Designing a nanobody against a DUF1499 domain-containing protein

This site on a DUF1499 domain-containing protein from Gammaproteobacteria posed a mixed chemical problem. Exposed leucines and aromatic rings lay among hydroxyls, charges and loop backbone, and polar groups are costly to bury unless something replaces the water around them. All structures here were computed, and the binding outcomes were predicted from them, not measured.

Target sequence: MPLLKLAGPRPKSLGVDDGQLARCPRAPKCVSSQATSRRHAIAPLPMRGSVQASMQRLVDLLLEWPEAELITEQPGYLHAEFTTSLLGFVDDVEFAPAPNENVIHVRSCSRLGYSDLGTNRSRVESIRDAYINTD

Starting nanobody: EVQLVESGGRLVRTGGSLRLSCAASGFIESIIESGWFRQAPGKEREVVAAIYLFASLTWHADFVKGRFTISRDNAKNTVYLQMNSLKPEDTAVYYCAADALGPGGRYYLYWGQGTQVTVSS

This is the structural model for those sequences.
Amino acid sequence: MPLLKLAGPRPKSLGVDDGQLARCPRAPKCVSSQATSRRHAIAPLPMRGSVQASMQRLVDLLLEWPEAELITEQPGYLHAEFTTSLLGFVDDVEFAPAPNENVIHVRSCSRLGYSDLGTNRSRVESIRDAYINTD
Amino acid sequence: EVQLVESGGRLVRTGGSLRLSCAASGFIESIIESGWFRQAPGKEREVVAAIYLFASLTWHADFVKGRFTISRDNAKNTVYLQMNSLKPEDTAVYYCAADALGPGGRYYLYWGQGTQVTVSS
Repeated sequence: MPLLKLAGPRPKSLGVDDGQLARCPRAPKCVSSQATSRRHAIAPLPMRGSVQASMQRLVDLLLEWPEAELITEQPGYLHAEFTTSLLGFVDDVEFAPAPNENVIHVRSCSRLGYSDLGTNRSRVESIRDAYINTD
Repeated sequence: EVQLVESGGRLVRTGGSLRLSCAASGFIESIIESGWFRQAPGKEREVVAAIYLFASLTWHADFVKGRFTISRDNAKNTVYLQMNSLKPEDTAVYYCAADALGPGGRYYLYWGQGTQVTVSS
């Protein structure tokens, strides 16, 4: 639990529509596997088994992640809030499977501030590493 | 793997000013936020001010608003607490804390040893 609660409101733009997660804002505080610009682009997660098995691996991983809270868990969409220890700033991390591409798309975005100084990218890479190594 | 060292605490008179410093070393590039806390004898530790290190976002507790200012030197790995209009009730050990993104994508909270501030009547 953070010592402060400076989280902004949960964005209304969160979610998935026809396989598409929200676009990143222009500011350097968001990464998305569906973005093409160097500022925002990041690799998606690979499928590890069926779509259902892959998404369950993510759910199990996120449930054990101390800073994460699962907000939405649906067959085609996950949303978790990642909260900092002191200020309680929230980054929203979303996942949507794309079976036709054999990947899971990901978006990680800070609610407040202009720059995350690479925090969202680092988080997604850490999640990828842990996810790849699930049993 | 982050070490924090506070300095600047001393005895000052009511109405005086003091600047506390918190120097960070180790894996400092992973620090995302920092803050000042204080603990008076017989009281619980309380947050005084905090700063998100890479944005202009700061926060100050109501009981110090207008008197204390948290800041960071953009050339140094040092966070400051400027304390003005000091009162006897500001007497406490002041602690620096830093939240860092560490291995496994987890946040780790680091604390300094504390520095004593005493405000005399």

Numbering is sequential along each chain, not by an antibody scheme. Every substitution was made in the binder, and each round was compared with the parent, meaning the best design up to then.

Round 1 put histidine in place of Glu33 (CDR1) and phenylalanine in place of Trp59 (CDR2). The glutamate had hydrogen-bonded to target Thr84 and the backbone of Ser85, Leu86 and Leu87, while the tryptophan covered target Leu4 and Leu6. The pair seemed to diminish predicted affinity. No reliable pose emerged, but histidine probably could not mimic a carboxylate accepting backbone hydrogen bonds.

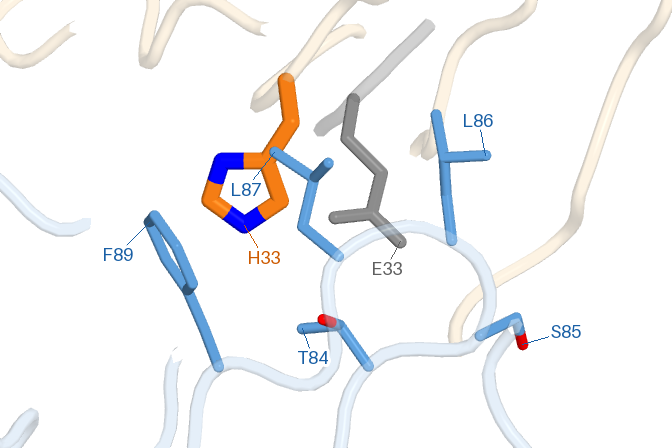
Histidine in place of Glu33 near target Thr84 to Leu87, with the old side chain gray, the new orange and the target's residues blue. Each close-up shows one of several predicted models, with close polar atoms joined by dashes; only those that persist from model to model count as bonds in the text.

Round 2 tried isoleucine in place of Glu33 and asparagine in place of Tyr107 (CDR3), which lay against target Glu67, Thr83 and Thr84 and hydrogen-bonded to Arg123. Binding was expected to decrease relative to the parent. The variant's placement was uncertain, and losing either well-connected side chain could have been responsible.

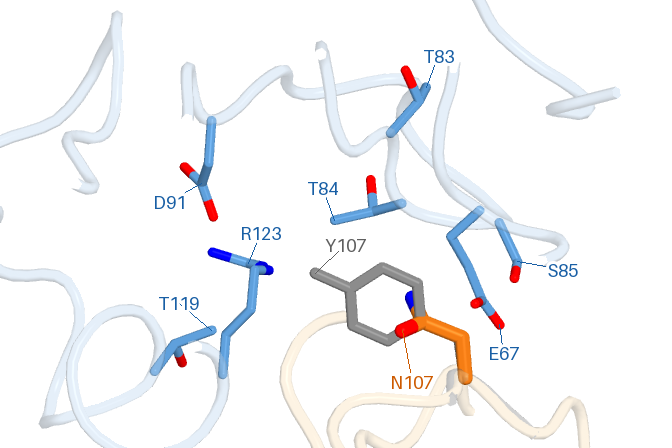
Asparagine in place of Tyr107, laid onto the parent's pose, near target Glu67, Thr83 and Arg123.

Round 3 placed asparagine in place of Gly35 (CDR1), which grazed target Leu86, and isoleucine in place of Leu109 (CDR3), which rested on it. This left the modelled hold looser. Crowding around that leucine was plausible, though no dependable structure showed it.

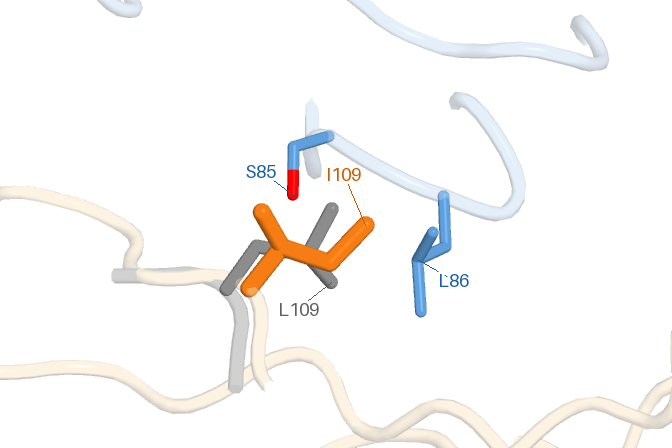
Isoleucine in place of Leu109, near target Ser85 and Leu86.

Round 4 combined aspartate in place of Gly105 (CDR3) with phenylalanine in place of Leu109. The glycine's backbone had hydrogen-bonded to target Trp65 and Ser126. The substitutions seemed to lower computed affinity. The pose was unresolved, but either larger side chain may have disturbed the fit of CDR3.

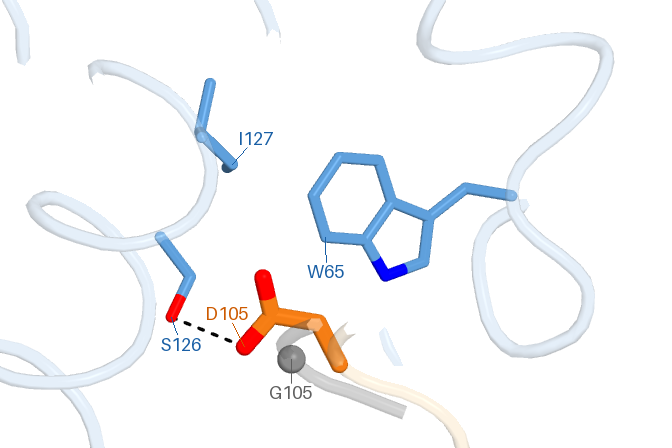
Aspartate in place of Gly105, near target Trp65 and Ser126.

Round 5 put glutamate in place of Asp99 and methionine in place of Leu101, both in CDR3. The aspartate had hydrogen-bonded to target Ser85 and touched Leu86, and the leucine met target Thr119. Binding was expected to increase, and this variant became the parent. Glu99 kept the Ser85 bonds and leaned on target Thr84 instead of Leu86, while Met101 stayed on Thr119. Extra reach may have helped at either position.

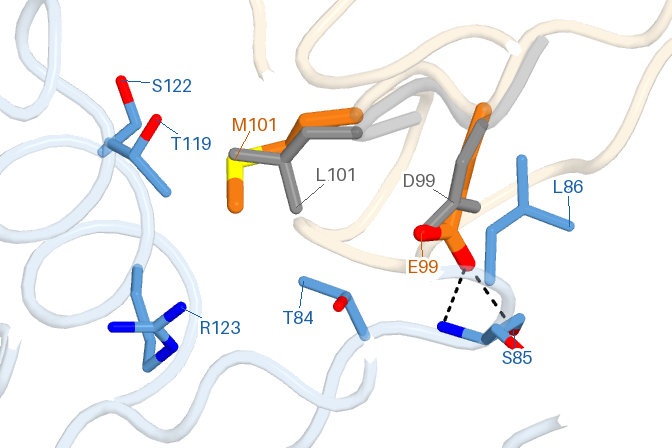
Glutamate in place of Asp99 and methionine in place of Leu101, near target Ser85 and Thr119.

Round 6 tried valine in place of Ile32 (CDR1), which only brushed target Thr84 and Thr119, and aspartate in place of Glu33. The predicted hold came out looser, without a trustworthy pose. Aspartate kept the charge but was perhaps too short to reach the target backbone.

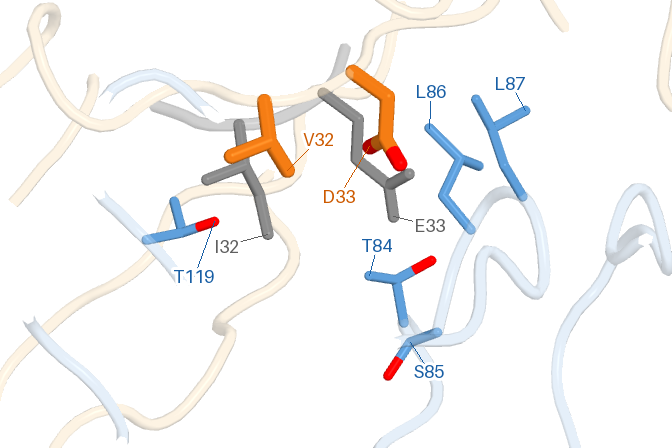
Valine in place of Ile32 and aspartate in place of Glu33, near target Thr84 to Leu87.

Round 7 introduced isoleucine in place of Trp59 and tryptophan in place of Gly104 (CDR3), which skimmed target Trp65 and Ser126. Together they seemed to diminish predicted affinity sharply. The complex could not be modelled with confidence, so lost cover on the target's leucines and excess bulk in CDR3 remained guesses.

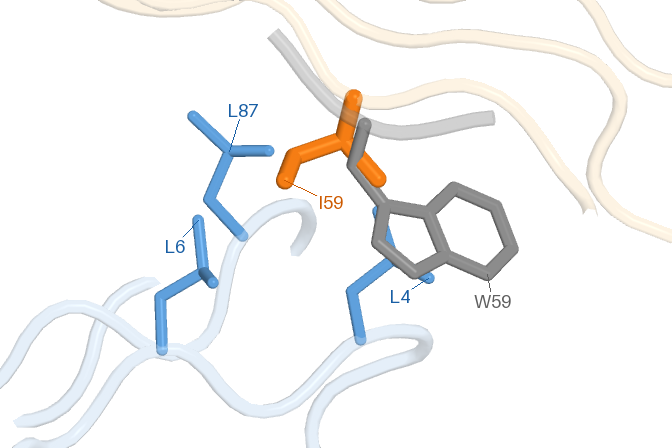
Isoleucine in place of Trp59, near target Leu4, Leu6 and Leu87.

Round 8 put glutamine in place of Phe54 (CDR2), which lay on target Ser115 and Leu117, and valine in place of Gly105. Binding was expected to fall below the parent's. Gln54 touched target Asp116 and Leu117. Val105 met target Arg123 and Ser126 but lacked glycine's backbone bond to the serine, a possible cause.

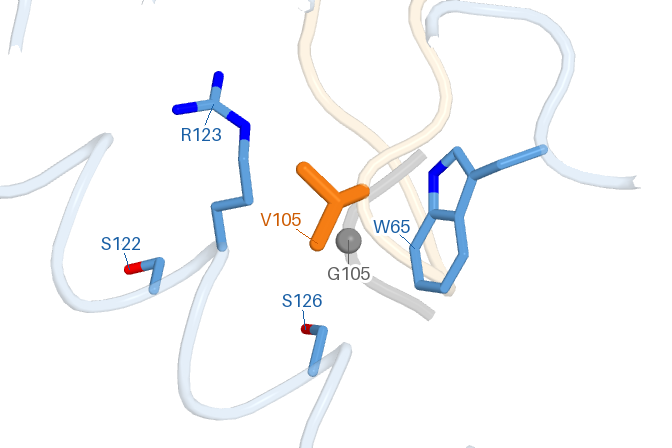
Valine in place of Gly105, near target Arg123 and Ser126.

Round 9 made a single substitution, histidine in place of Arg106 (CDR3), which rested against target Trp65 and Pro66. It left the predicted hold much tighter and was carried forward. His106 both pressed against Trp65 and hydrogen-bonded to it. A compact, largely neutral ring probably suited that indole better than a long, flexible cation.

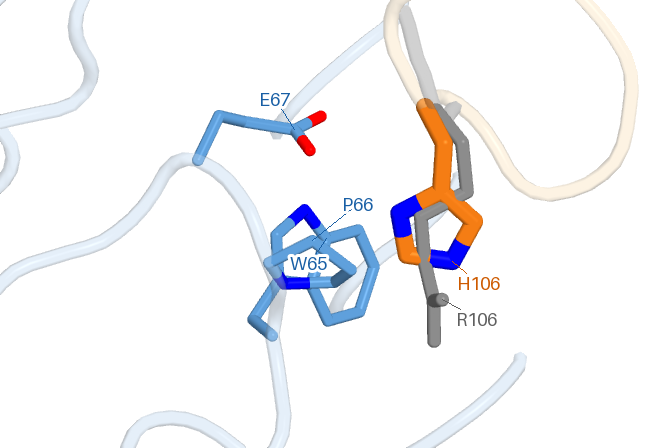
Histidine in place of Arg106, near target Trp65, Pro66 and Glu67.

Round 10 paired isoleucine in place of Trp59 with threonine in place of Glu99, the hydrogen-bonding partner of target Ser85. This seemed to reduce modelled affinity. Ile59 still reached target Leu4 and Leu6 and added Leu87. Thr99 touched Ser85 without bonding to it, which looked the likelier cost.

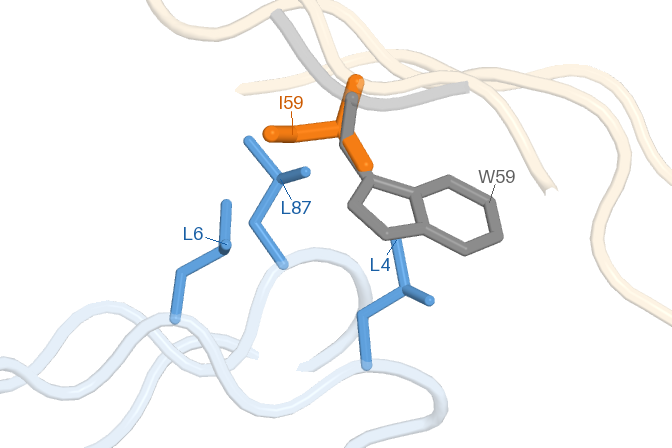
Isoleucine in place of Trp59, beside target Leu4, Leu6 and Leu87.

Round 11 tested serine in place of Tyr52 (CDR2), whose ring lay on target Leu87 and Phe89. Binding was expected to stay about level, and the parent was retained. Ser52 still touched Phe89, and binder Phe54 gained contact there, perhaps compensating. Binder Glu33 lost its bond to the target's Ser85 backbone at little apparent cost.

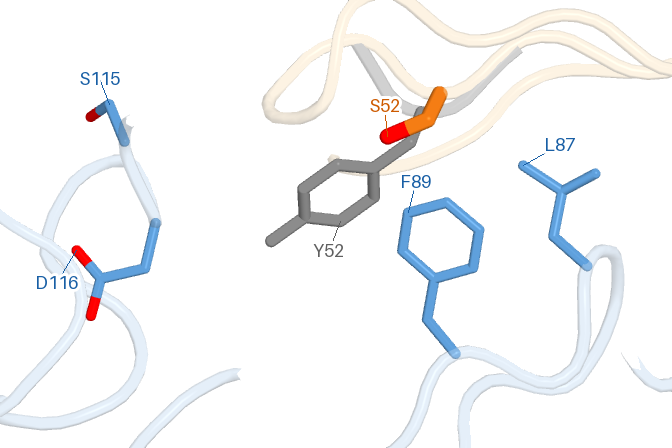
Serine in place of Tyr52, near target Leu87 and Phe89.

Round 12 put leucine in place of Ser34 (CDR1), at the fringe of target Leu86, and phenylalanine in place of Tyr107. These left the computed hold looser. Leu34 gained nothing, and Phe107 kept its backbone bond to target Glu67 but lost Thr83 and the Arg123 hydrogen bond. The missing hydroxyl may have mattered, although binder Glu33 also lost its Ser85 bond again.

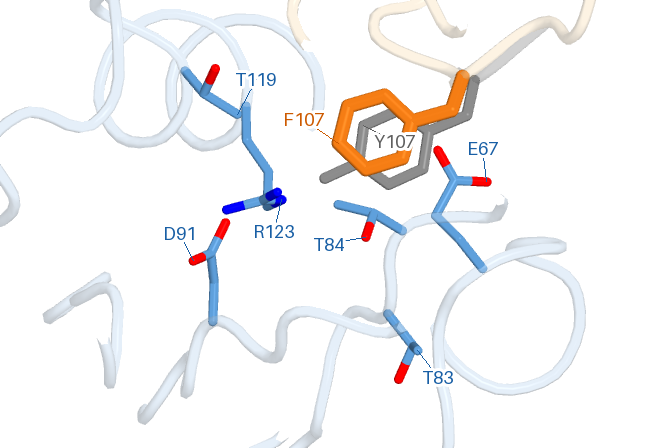
Phenylalanine in place of Tyr107, near target Glu67, Thr83 and Arg123.

Round 13 used methionine in place of both Glu33, on the target's Thr84 to Leu87 stretch, and Trp59, on its Leu4 and Leu6. This seemed to diminish predicted affinity greatly. Met59 kept both leucines, while Met33 touched target Thr84, Leu87 and Phe89 but made no hydrogen bonds. New contacts from binder Glu99 and Trp111 did not compensate, probably because polar target groups were left without partners.

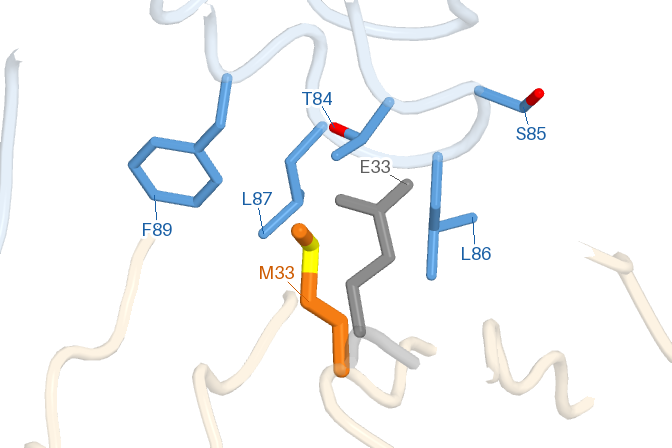
Methionine in place of Glu33, near target Thr84, Leu87 and Phe89.

Round 14 tried leucine in place of Glu99 and lysine in place of His106, which had hydrogen-bonded to target Ser85 and Trp65 respectively. Binding was expected to drop steeply, and no credible pose was found. Leucine's side chain cannot hydrogen-bond and lysine restored a flexible cation, so either could have hurt.

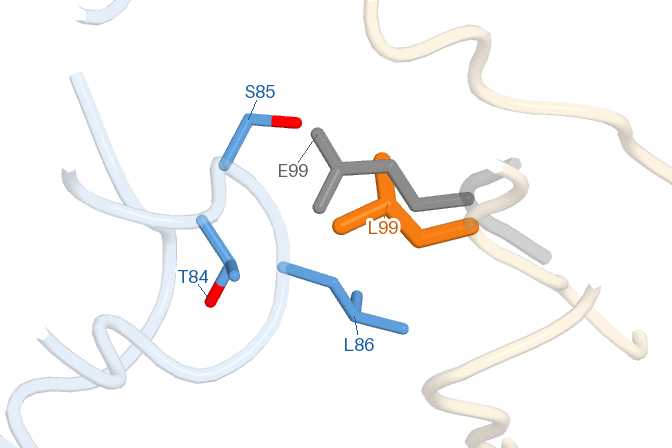
Leucine in place of Glu99, near target Thr84, Ser85 and Leu86.

Round 15 put isoleucine in place of Ser30 (CDR1), which had no consistent target contact, and serine in place of Gly104, lightly touching target Trp65 and Ser126. The modelled hold became tighter, and both were kept. Ile30 reached target Thr119, and the Ser104 backbone hydrogen-bonded to Ser126. Binder Val47 and Phe54 also picked up target Leu3 and Thr119 respectively, suggesting a broader fit.

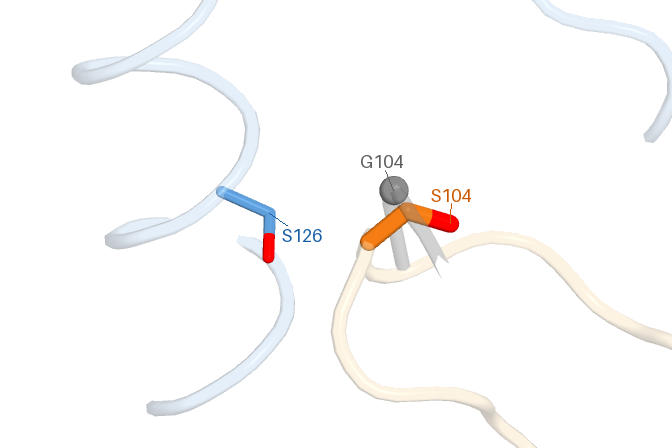
Serine in place of Gly104, near target Ser126.

Round 16 brought lysine in place of Phe54, then against target Asp116, Leu117 and Thr119, and tyrosine in place of His106, on target Trp65. The pair seemed to enhance predicted affinity and joined the parent. Lys54 kept those neighbours, formed a salt bridge with target Asp91 and hydrogen-bonded to Ser110 and Thr119, which may have outweighed repulsion from target Arg123. Tyr106 lost the hydrogen bond but covered target Trp65 and Pro66. Neither substitution was tested alone.

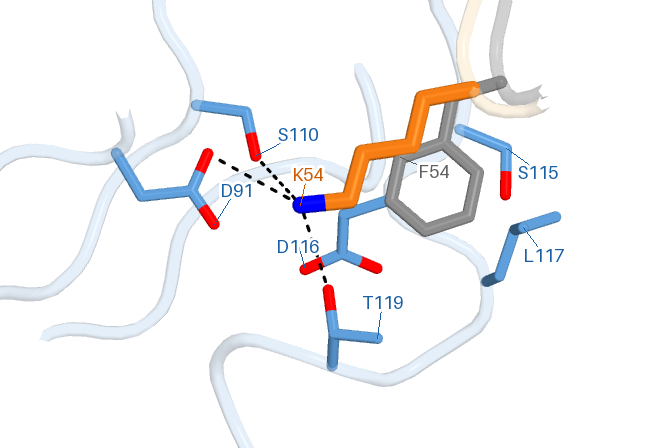
Lysine in place of Phe54, near target Asp91, Ser110 and Thr119.

Round 17 tried threonine in place of Ile32, now seated on target Thr84, and valine in place of Leu57 (CDR2), on target Phe89. They left the predicted hold far looser. Val57 still met Phe89, but Thr32 left Thr84 and only grazed target Thr119. Binder Val47, Lys54 and Tyr107 also lost packing, so the smaller side chains may have unsettled the wider interface.

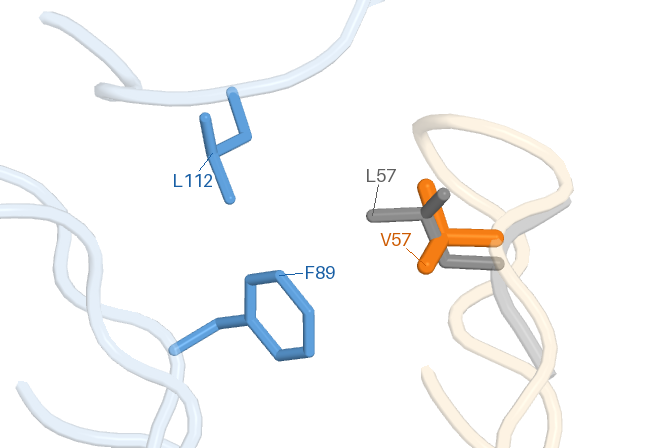
Valine in place of Leu57, near target Phe89 and Leu112.

The best design came from round 16 and was predicted to bind far better than the start. It carried Ile30, Lys54, Glu99, Met101, Ser104 and Tyr106, and its interface was modelled with confidence.

Final nanobody: EVQLVESGGRLVRTGGSLRLSCAASGFIEIIIESGWFRQAPGKEREVVAAIYLKASLTWHADFVKGRFTISRDNAKNTVYLQMNSLKPEDTAVYYCAAEAMGPSGYYYLYWGQGTQVTVSS

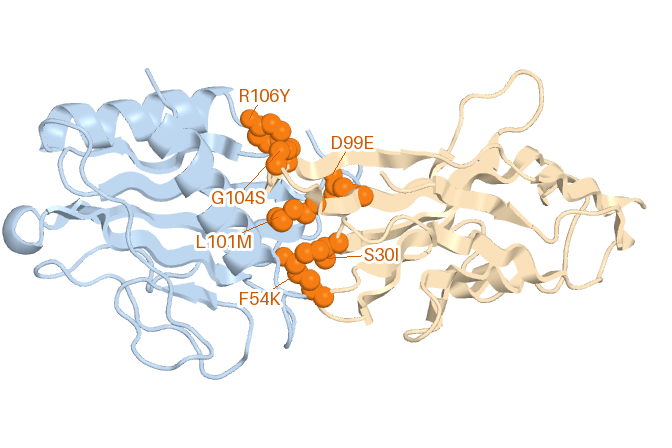
The final complex, with the target pale blue, the binder pale orange and side chains differing from the start as orange spheres.

Overall, the predictions favored a binder that met the target's Thr84 to Leu87 stretch with glutamates at positions 33 and 99. Around them they favored hydrophobic cover, with binder Phe37, Val47, Trp59 and Leu109 on the target's leucines, Leu57 on its Phe89, Ile32 on its Thr84, and Ile30 and Met101 on its Thr119. They also favored a ring at binder position 106 against target Trp65, tyrosine at 107 for target Arg123, lysine at 54 for target Asp91, and small residues at 104 and 105 whose backbone could reach target Ser126. Binder position 52 tolerated serine.

Most evidence came from paired substitutions, so individual blame stayed uncertain. With that caveat, the predictions argued against replacing Glu33, Trp59 or Tyr107, removing the acid at 99, shortening Ile32 and Leu57 together, adding bulky groups at 104 or 105, or placing a flexible cation at 106.